# Mutating a minibinder against Thermoanaerobaculum phosphoglycolate phosphatase

The target is phosphoglycolate phosphatase from Thermoanaerobaculum.

Target sequence: MRCLLLFDIDGTLISSQGKAFAALLKAFRQVVGAEPPVEGFSPAGKTDPQIVSELLNRVATDHRKRNQLVAEVLAAYLETLPEVVKKPHVRLLPGVAELLPVLAENPQVALGLLTGNIREGAQFKLELAGLWHYFAFGAFGSDCSDRNQLLPYAWERAHQRFGVRFSPERTVIVGDTPADVACAKTWDAKAIAVAGHTFTAARLLPAHPDGVLPSLSPELFLPVCFSILSRAPLA

Starting minibinder: SREELEEFILKFVETIMRRYGVEDIDPEELFRKMLEPRTKEEYREVRRELYEKMQSTENDEAIIILYQLIKLQEDYFRELLKAQ

Backbone model:
């Protein structure tokens, strides 16, 4: 096993077409009893706890209760998510269905998740899309609300699962937002950004991804991924 | 190898151009031009040209091609200068 590939979910592998955020807002209303203003708010690139915390900033709340309310909203979200998000709402993004089997059959690739989703939410979404079984482990928003702190969790779990301590130059984060790229940069890991669903290539480039793609089809992904990994120094 | 990287990147460019209809770029000629520099000054001139083309277009697929070519050129030029 020579490389670790870590995928984000929303905007990278699948789109729920806004239904997952709608489910989160429903859970927020049930627990908090208020409608948060959403003008100018984007969930893109954020962890689920971060999203809830930022929505709480938009309503009057007791700061001492913040962590309790975040936990309660996320617990309610696990109930609203299957009520709101059904199979027809989940769309695989271009190339994903073709790429994941190729990666899963490659013995040189450790395949995992790095996502802002809390773990049970990630599992629900990917089971509904038929993709959960491809990923042996992950780092999730439930591990830490700060996306930039998730990569060490993925490295530890890759070590537990495969007995391998992957170096940053052998680790590739695959995502669709500047936040995915920033997470990689925080730890000197590599980033491939998928443009055109959430952000244009022009909007992604200031974050300095190591590669940019219009889709995850194998004929685009594999050459770019190989090029990035071949730049890594030999130990 | 450098030859394997060249082949992979050229295939990447051709695939994007074929699938996404990017016009009037000869990928082999552009690829050759970007690898011709033998001095730091020649490298910087070609890099500047690629960057200017990338910033002047609204075609997202062309931006992707040019960005990947800039990254490839960085790798080749960095290695060549260290060998000298």

All structures and binding outcomes here come from computation, and none has been measured in an experiment.

(1) The first variant, F12R/I63W/I64N, falls far below the starting design in silico and cannot be placed reliably on the target. In the starting design, the binder's Phe12 in helix 1 rests against the target's Leu213, Leu220 and Val224. In helix 4, Ile64 meets the target's Ala201, Val212 and Pro214, while Ile63 only grazes Ala201, Ala202 and Leu205. Putting charged arginine and polar asparagine against such nonpolar surfaces is probably costly, and tryptophan may add crowding, but the three effects cannot be separated.

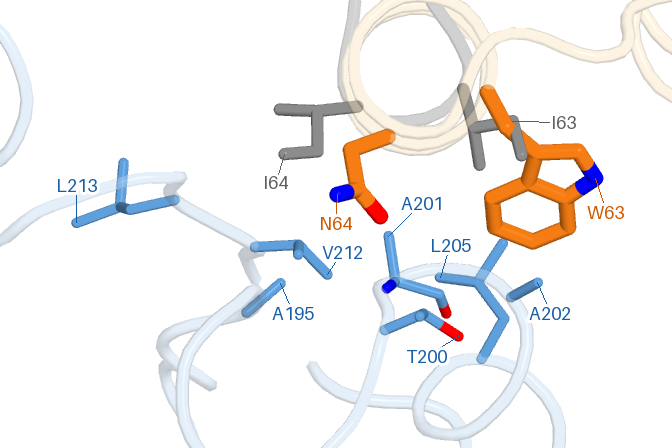
I63W and I64N laid onto the starting design's pose near the target's Ala201, Leu205 and Val212, with old side chains gray, new ones orange and target residues blue. In every panel, a dashed line is a polar contact in that particular model; a bond that most other predictions lack is treated as absent in the text.

(2) With Q68D, the modelled interface deteriorates sharply from the starting design, and no dependable pose remains. The binder's Gln68, in helix 4, hydrogen-bonds to the backbone of the target's Val212 and lies against Val224. Aspartate is shorter, lacks a side-chain hydrogen-bond donor and brings a negative charge near the target's Asp210. Any of these could make it a poor fit.

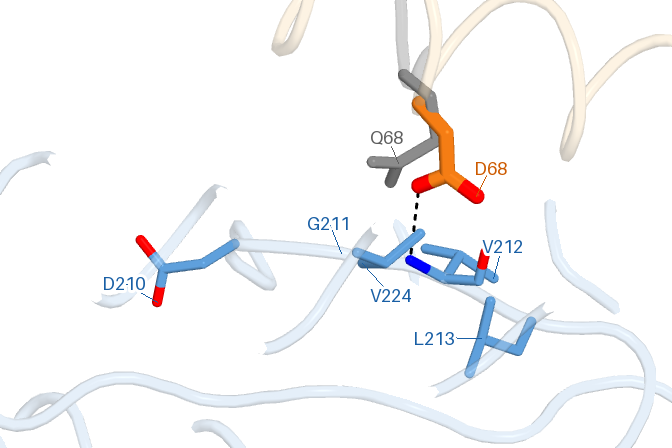
Q68D beside the target's Asp210, Val212 and Val224.

(3) I16V/I64V is expected to be a much weaker binder than the starting design, and its position on the target is uncertain. The binder's Ile16 touches the target's Pro214 and Leu220 from helix 1, and Ile64 reaches the same proline from helix 4. Each valine keeps the nonpolar, branched character but removes a carbon. This suggests that side-chain reach matters around Pro214, although either mutation could be responsible.

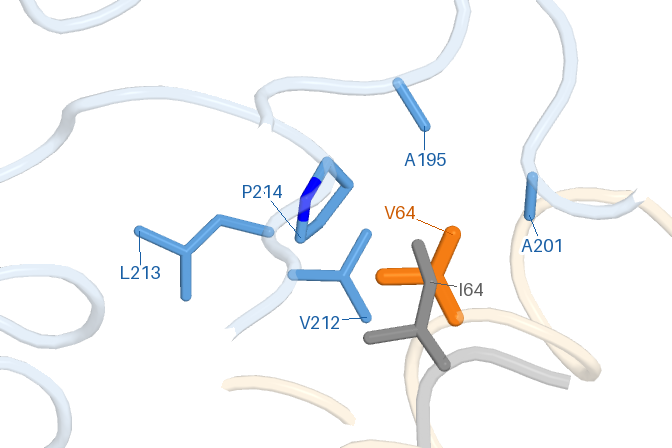
I64V near the target's Ala201, Val212 and Pro214.

(4) M34I outperforms the starting design in silico and becomes the best design so far. Position 34 lies in the binder's helix 2, and neither residue makes lasting contact with the target. The contacts do not explain the gain, which might come from packing within the binder. The hydrogen bond from the binder's Gln68 to the target's Val212 disappears here, so that bond alone is unlikely to account for variant 2.

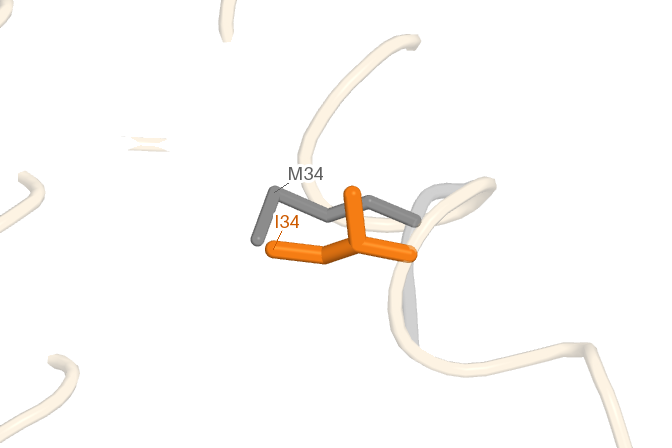
M34I, with no target residue close enough to be drawn.

(5) Next comes L5N/T15Y/D75Y, predicted to bind far more weakly than the M34I design. The binder's Asn5 keeps leucine's contact with the target's Ser227 and adds hydrogen bonds to it and Ser230. Tyr15 lies against the target's Glu219 and Leu220, as threonine did. In helix 4, Tyr75 still touches the target's Arg231 but cannot form aspartate's salt bridge, and the binder's Arg19 loses its links to Ser217 and Glu219. The lost charge pairs may outweigh the new hydrogen bonds.

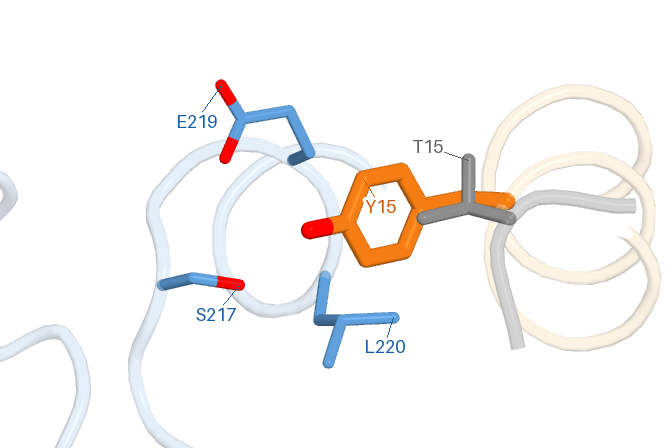
T15Y near the target's Ser217, Glu219 and Leu220.

(6) I64F/Q68E underperforms the best design so far by a wide margin in silico, yielding no trustworthy pose. Phenylalanine may be too bulky for the space that the binder's Ile64 fills among the target's Ala201, Val212 and Pro214. The binder's Gln68 now only brushes nearby target residues, including Asp210, which glutamate could repel. Neither explanation is tested separately.

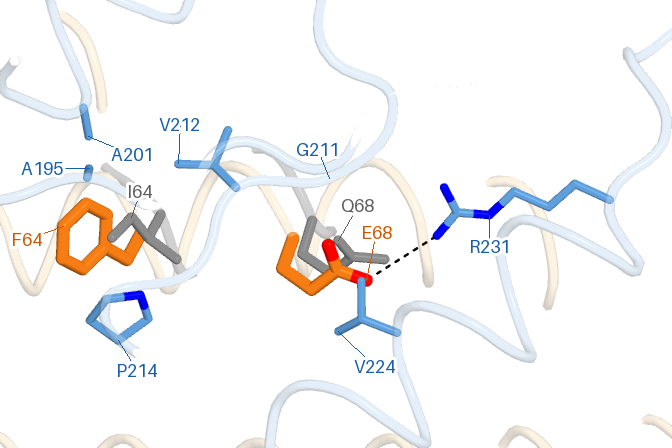
I64F and Q68E among the target's Ala201, Val212, Pro214 and Val224.

(7) For Y67W, the modelled interface is much poorer than in the best design so far. The binder's Tyr67, in helix 4, lies against the target's Leu205, Pro209 and Val212 and hydrogen-bonds to the Pro209 backbone. Tryptophan keeps those neighbors and spreads to Asp210 and Gly211, but loses the bond. Elsewhere, the binder's Ile16 parts from Leu220, Ile63 from Leu205, and Asp60 loses a hydrogen bond to the Ala202 backbone. The larger ring probably unsettles the fit while giving up a useful hydroxyl.

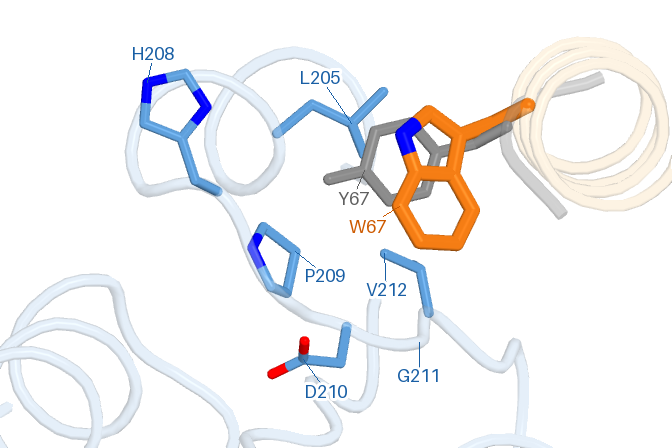
Y67W against the target's Leu205, Pro209, Asp210 and Val212.

(8) M54L/D60E is expected to be a stronger binder than the M34I design, and both mutations are carried forward. Leu54, in the binder's helix 3, preserves methionine's contact with the target's Leu205. Glu60, in helix 4, stays against the target's Thr200 and Ala201 and keeps the hydrogen bond to the Ala201 backbone, though not to Ala202. In helix 1, Phe8 gains contact with the target's Ser227, Lys11 with Pro223, and Tyr20 hydrogen-bonds to Ser215, while Arg19 lies less snugly against Glu219. A subtle reseating of the binder may explain the gain, which cannot be assigned to either mutation.

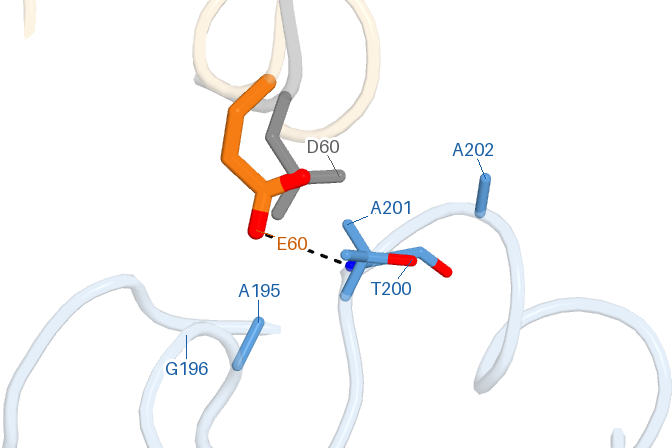
D60E beside the target's Thr200, Ala201 and Ala202.

(9) With F8L/T15G/F77R added, the modelled interface improves, making this the best design so far. The binder's Leu8 covers the same target residues as phenylalanine did, Pro223, Phe226 and Ser227, so an aromatic ring seems unnecessary there. Gly15 gives up most of threonine's contact with the target's Glu219 and Leu220, and the binder's Arg19 now lies against Leu220 while Tyr20 leaves it. Position 77, in helix 4, has no persistent target contact before or after. Removing the threonine side chain may make room for Arg19, but the credit belongs to the three mutations together.

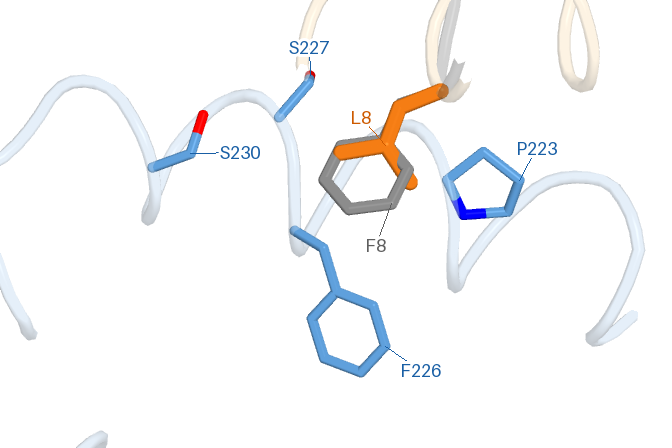
F8L near the target's Pro223, Phe226 and Ser227.

(10) D75A underperforms the variant 9 design in silico. The binder's Asp75 lies against the target's Arg231 and forms a salt bridge with it, whereas alanine makes no lasting contact. The binder's Arg19 also loses its hydrogen bond to Ser217, and Ile63 its contact with Leu205. Because this mutation stands alone, it is good evidence that the aspartate helps, most likely through its charge pairing.

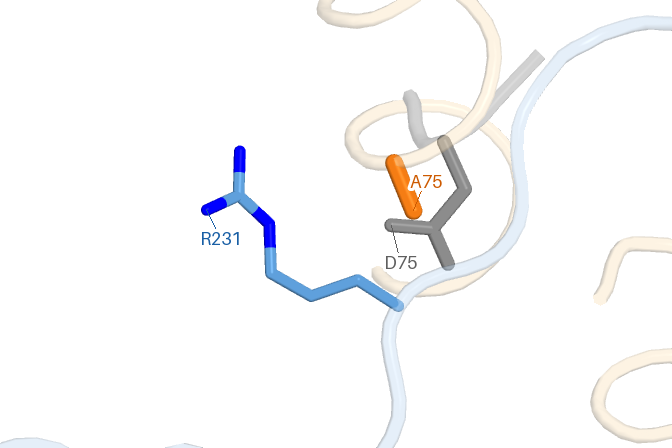
D75A opposite the target's Arg231.

(11) I63E/Q68S is predicted to bind much more weakly than the best design so far and finds no convincing pose. The binder's Ile63 now sits against the target's Ala201 and Leu205, a nonpolar patch with little to offer a carboxylate. Serine shortens the binder's Gln68, which touches the target only lightly. Either mutation may contribute, especially as replacing Gln68 alone was enough to disrupt variant 2.

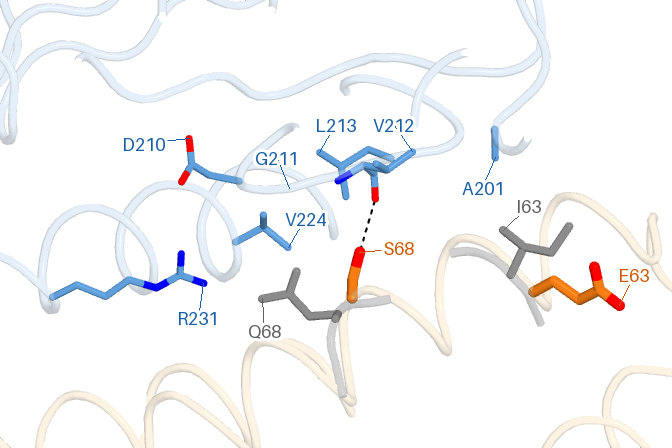
I63E and Q68S near the target's Ala201, Asp210, Val212 and Val224.

(12) Under K40L/I63K, the modelled interface deteriorates severely relative to the best design so far. Position 40, in the binder's helix 3, stays clear of the target with either residue. Lys63 fails to keep isoleucine's contacts with the target's Ala201 and Leu205. The binder's Leu54 also leaves Leu205, and Arg19 loses its bond to Ser217. Uncovering Leu205 is a plausible cause, though an indirect effect of K40L cannot be excluded.

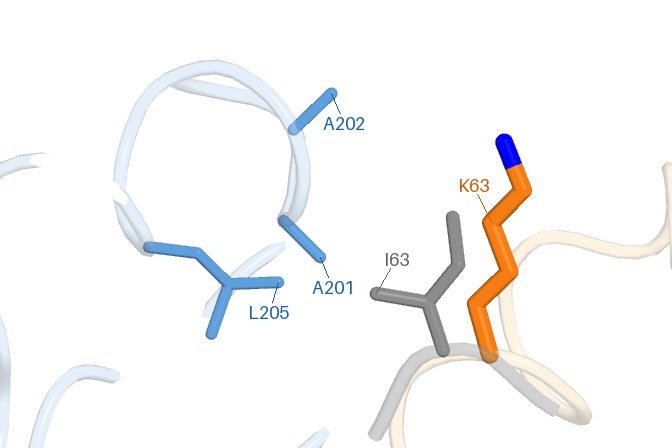
I63K near the target's Ala201, Ala202 and Leu205.

(13) The pair E4Y/I63K lands far behind the best design so far in silico. Tyr4, in the binder's helix 1, reaches the target's Ser230, where glutamate had no steady partner. Lys63 again loses hold of the target. The binder's Leu54 leaves Leu205, and Glu60 and Ile64 no longer rest on Ala201; instead, Ile64 meets Ala195 and Leu213, and Glu61 meets Pro214. Helix 4 appears to shift, though the two mutations' roles cannot be separated.

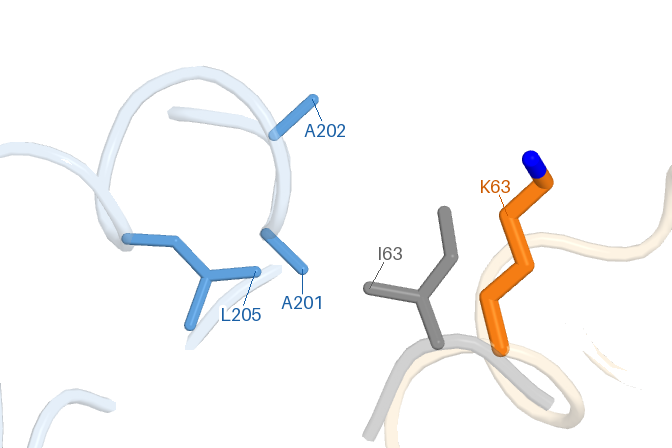
I63K beside the target's Ala201, Ala202 and Leu205.

(14) L10K/R19Q/D24A is expected to be a far weaker binder than the best design so far. The binder's positions 10, in helix 1, and 24, in a loop, make no sustained target contact before or after. Gln19 keeps arginine's hydrogen bond to the target's Ser217 but loses the Glu219 salt bridge and the Leu220 contact. The binder's Lys11, Phe12 and Tyr20 lose their links to Pro223, Leu213 and Ser215, respectively, while Ile64 gains Leu213 and Gln68 returns to Val212 and Val224. Helix 1 seems to loosen, for which any of the mutations could be responsible.

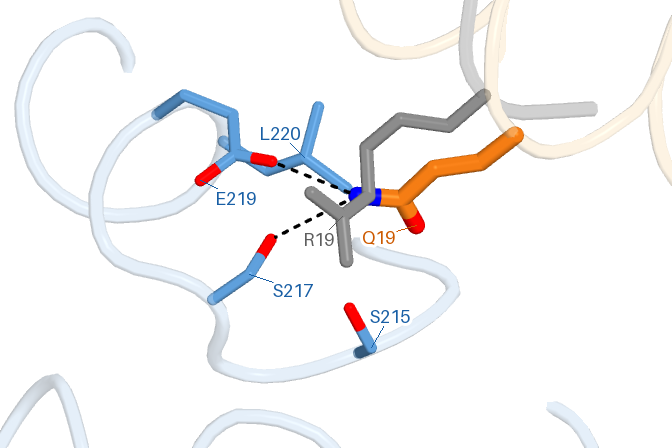
R19Q near the target's Ser217, Glu219 and Leu220.

(15) R19Q/E61Y performs about the same as the best design so far in silico and is not carried forward. This time the binder's Gln19 hydrogen-bonds to the target's Glu219 and stays against Leu220, giving up the salt bridge and the Ser217 bond. Tyr61, in helix 4, adds a contact with the target's Pro214 that glutamate lacked. Either glutamine is an adequate substitute or tyrosine offsets its cost. Losing the Arg19 salt bridge is therefore not always damaging, which casts suspicion on the other mutations in variant 14.

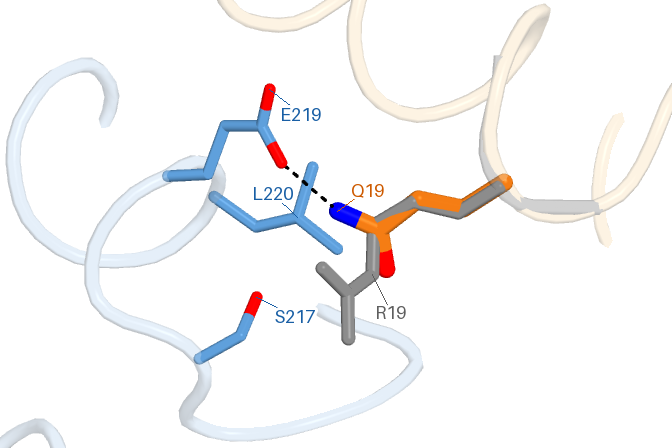
R19Q with the target's Ser217, Glu219 and Leu220.

(16) With E4Y alone, predicted binding drops steeply from the best design so far. The binder's Tyr4 again touches the target's Ser230, and Tyr20 loses its hydrogen bond to Ser215. These small changes do not readily explain so large a drop. E4Y could thus account for variant 13 by itself, making that variant weak evidence against Lys63.

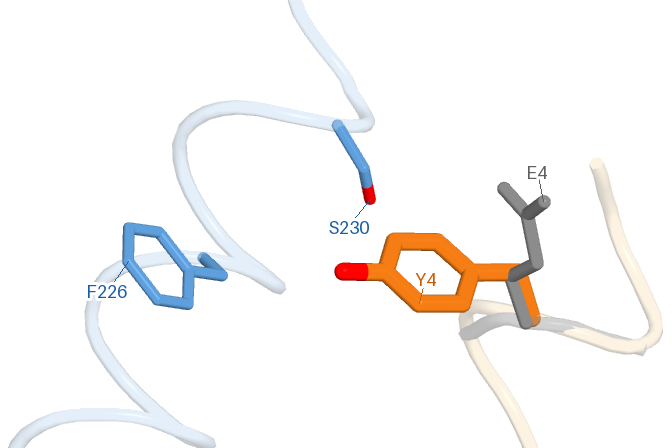
E4Y near the target's Phe226 and Ser230.

(17) I63K/Q73A/D75A greatly underperforms the best design so far in silico. Here the binder's Lys63 does lie against the target's Ala201, Ala202 and Leu205, and Gln68 gains contact with Gly211 and a bond to the Val212 backbone. Position 73, in helix 4, remains off the interface, and Ala75 forfeits the Arg231 salt bridge. In helix 1, Leu8 leaves the target's Ser227, Lys11 leaves Pro223, and Arg18 loses a salt bridge to Glu219. The drop exceeds that of D75A alone, so I63K or Q73A probably adds a cost, even with lysine touching the target.

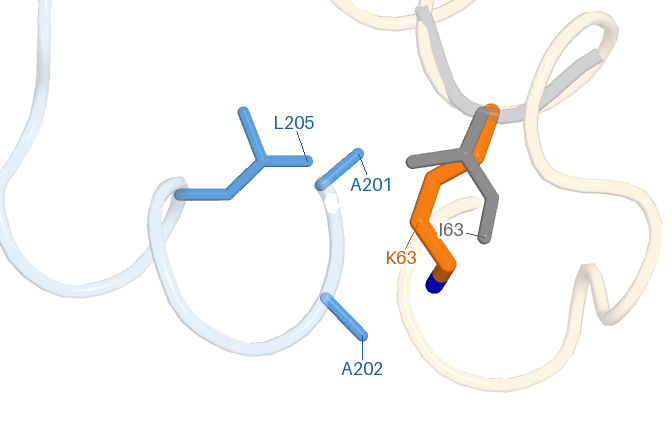
I63K against the target's Ala201, Ala202 and Leu205.

The best design overall is variant 9, carrying F8L/T15G/M34I/M54L/D60E/F77R. It is expected to be a much stronger binder than the starting design, and its interface is predicted with confidence.

Final sequence: SREELEELILKFVEGIMRRYGVEDIDPEELFRKILEPRTKEEYREVRRELYEKLQSTENEEAIIILYQLIKLQEDYRRELLKAQ

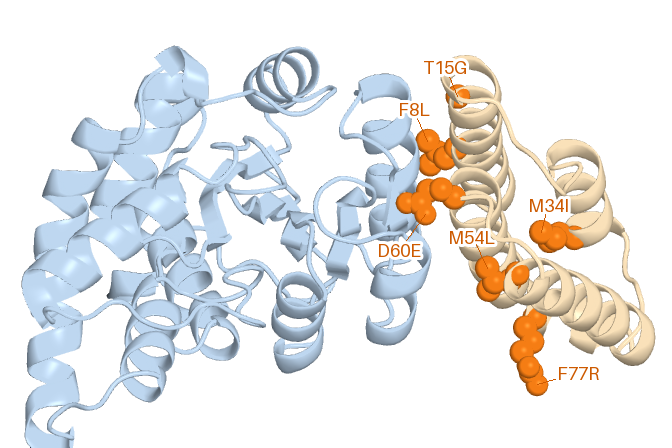
The final complex, with the target pale blue, the binder pale orange and the side chains that differ from the start shown as orange spheres.

The predictions favor a binder that covers this target's nonpolar surface with closely fitting side chains, mainly from helices 1 and 4. In helix 1, Leu5 and Leu8 lie around the target's Ser227, Phe12 covers Leu213, Leu220 and Val224, and Ile16 meets Pro214. Ile64 in helix 4 fits among the target's Ala201, Val212 and Pro214, while the binder's Leu54, Ile63 and Tyr67 surround Leu205. Smaller, larger and polar replacements at position 64 and charged ones at 63 all accompany large predicted losses, although always alongside other mutations.

Around that core, the models favor well-placed polar groups. The clearest cases are the binder's Tyr67, with its hydroxyl available to the target's Pro209 backbone, and Asp75, opposite Arg231. The binder's Glu60 bonds to the Ala201 backbone, Tyr20 bonds to Ser215, and Arg18 and Arg19 pair with Glu219, though glutamine at 19 is tolerated alongside Tyr61. Glutamine is the safest choice at binder position 68 despite its light contact. The predictions argue most directly against aspartate at 68, tryptophan at 67, alanine at 75 and tyrosine at 4, and they show that touching more of this target does not by itself improve a design.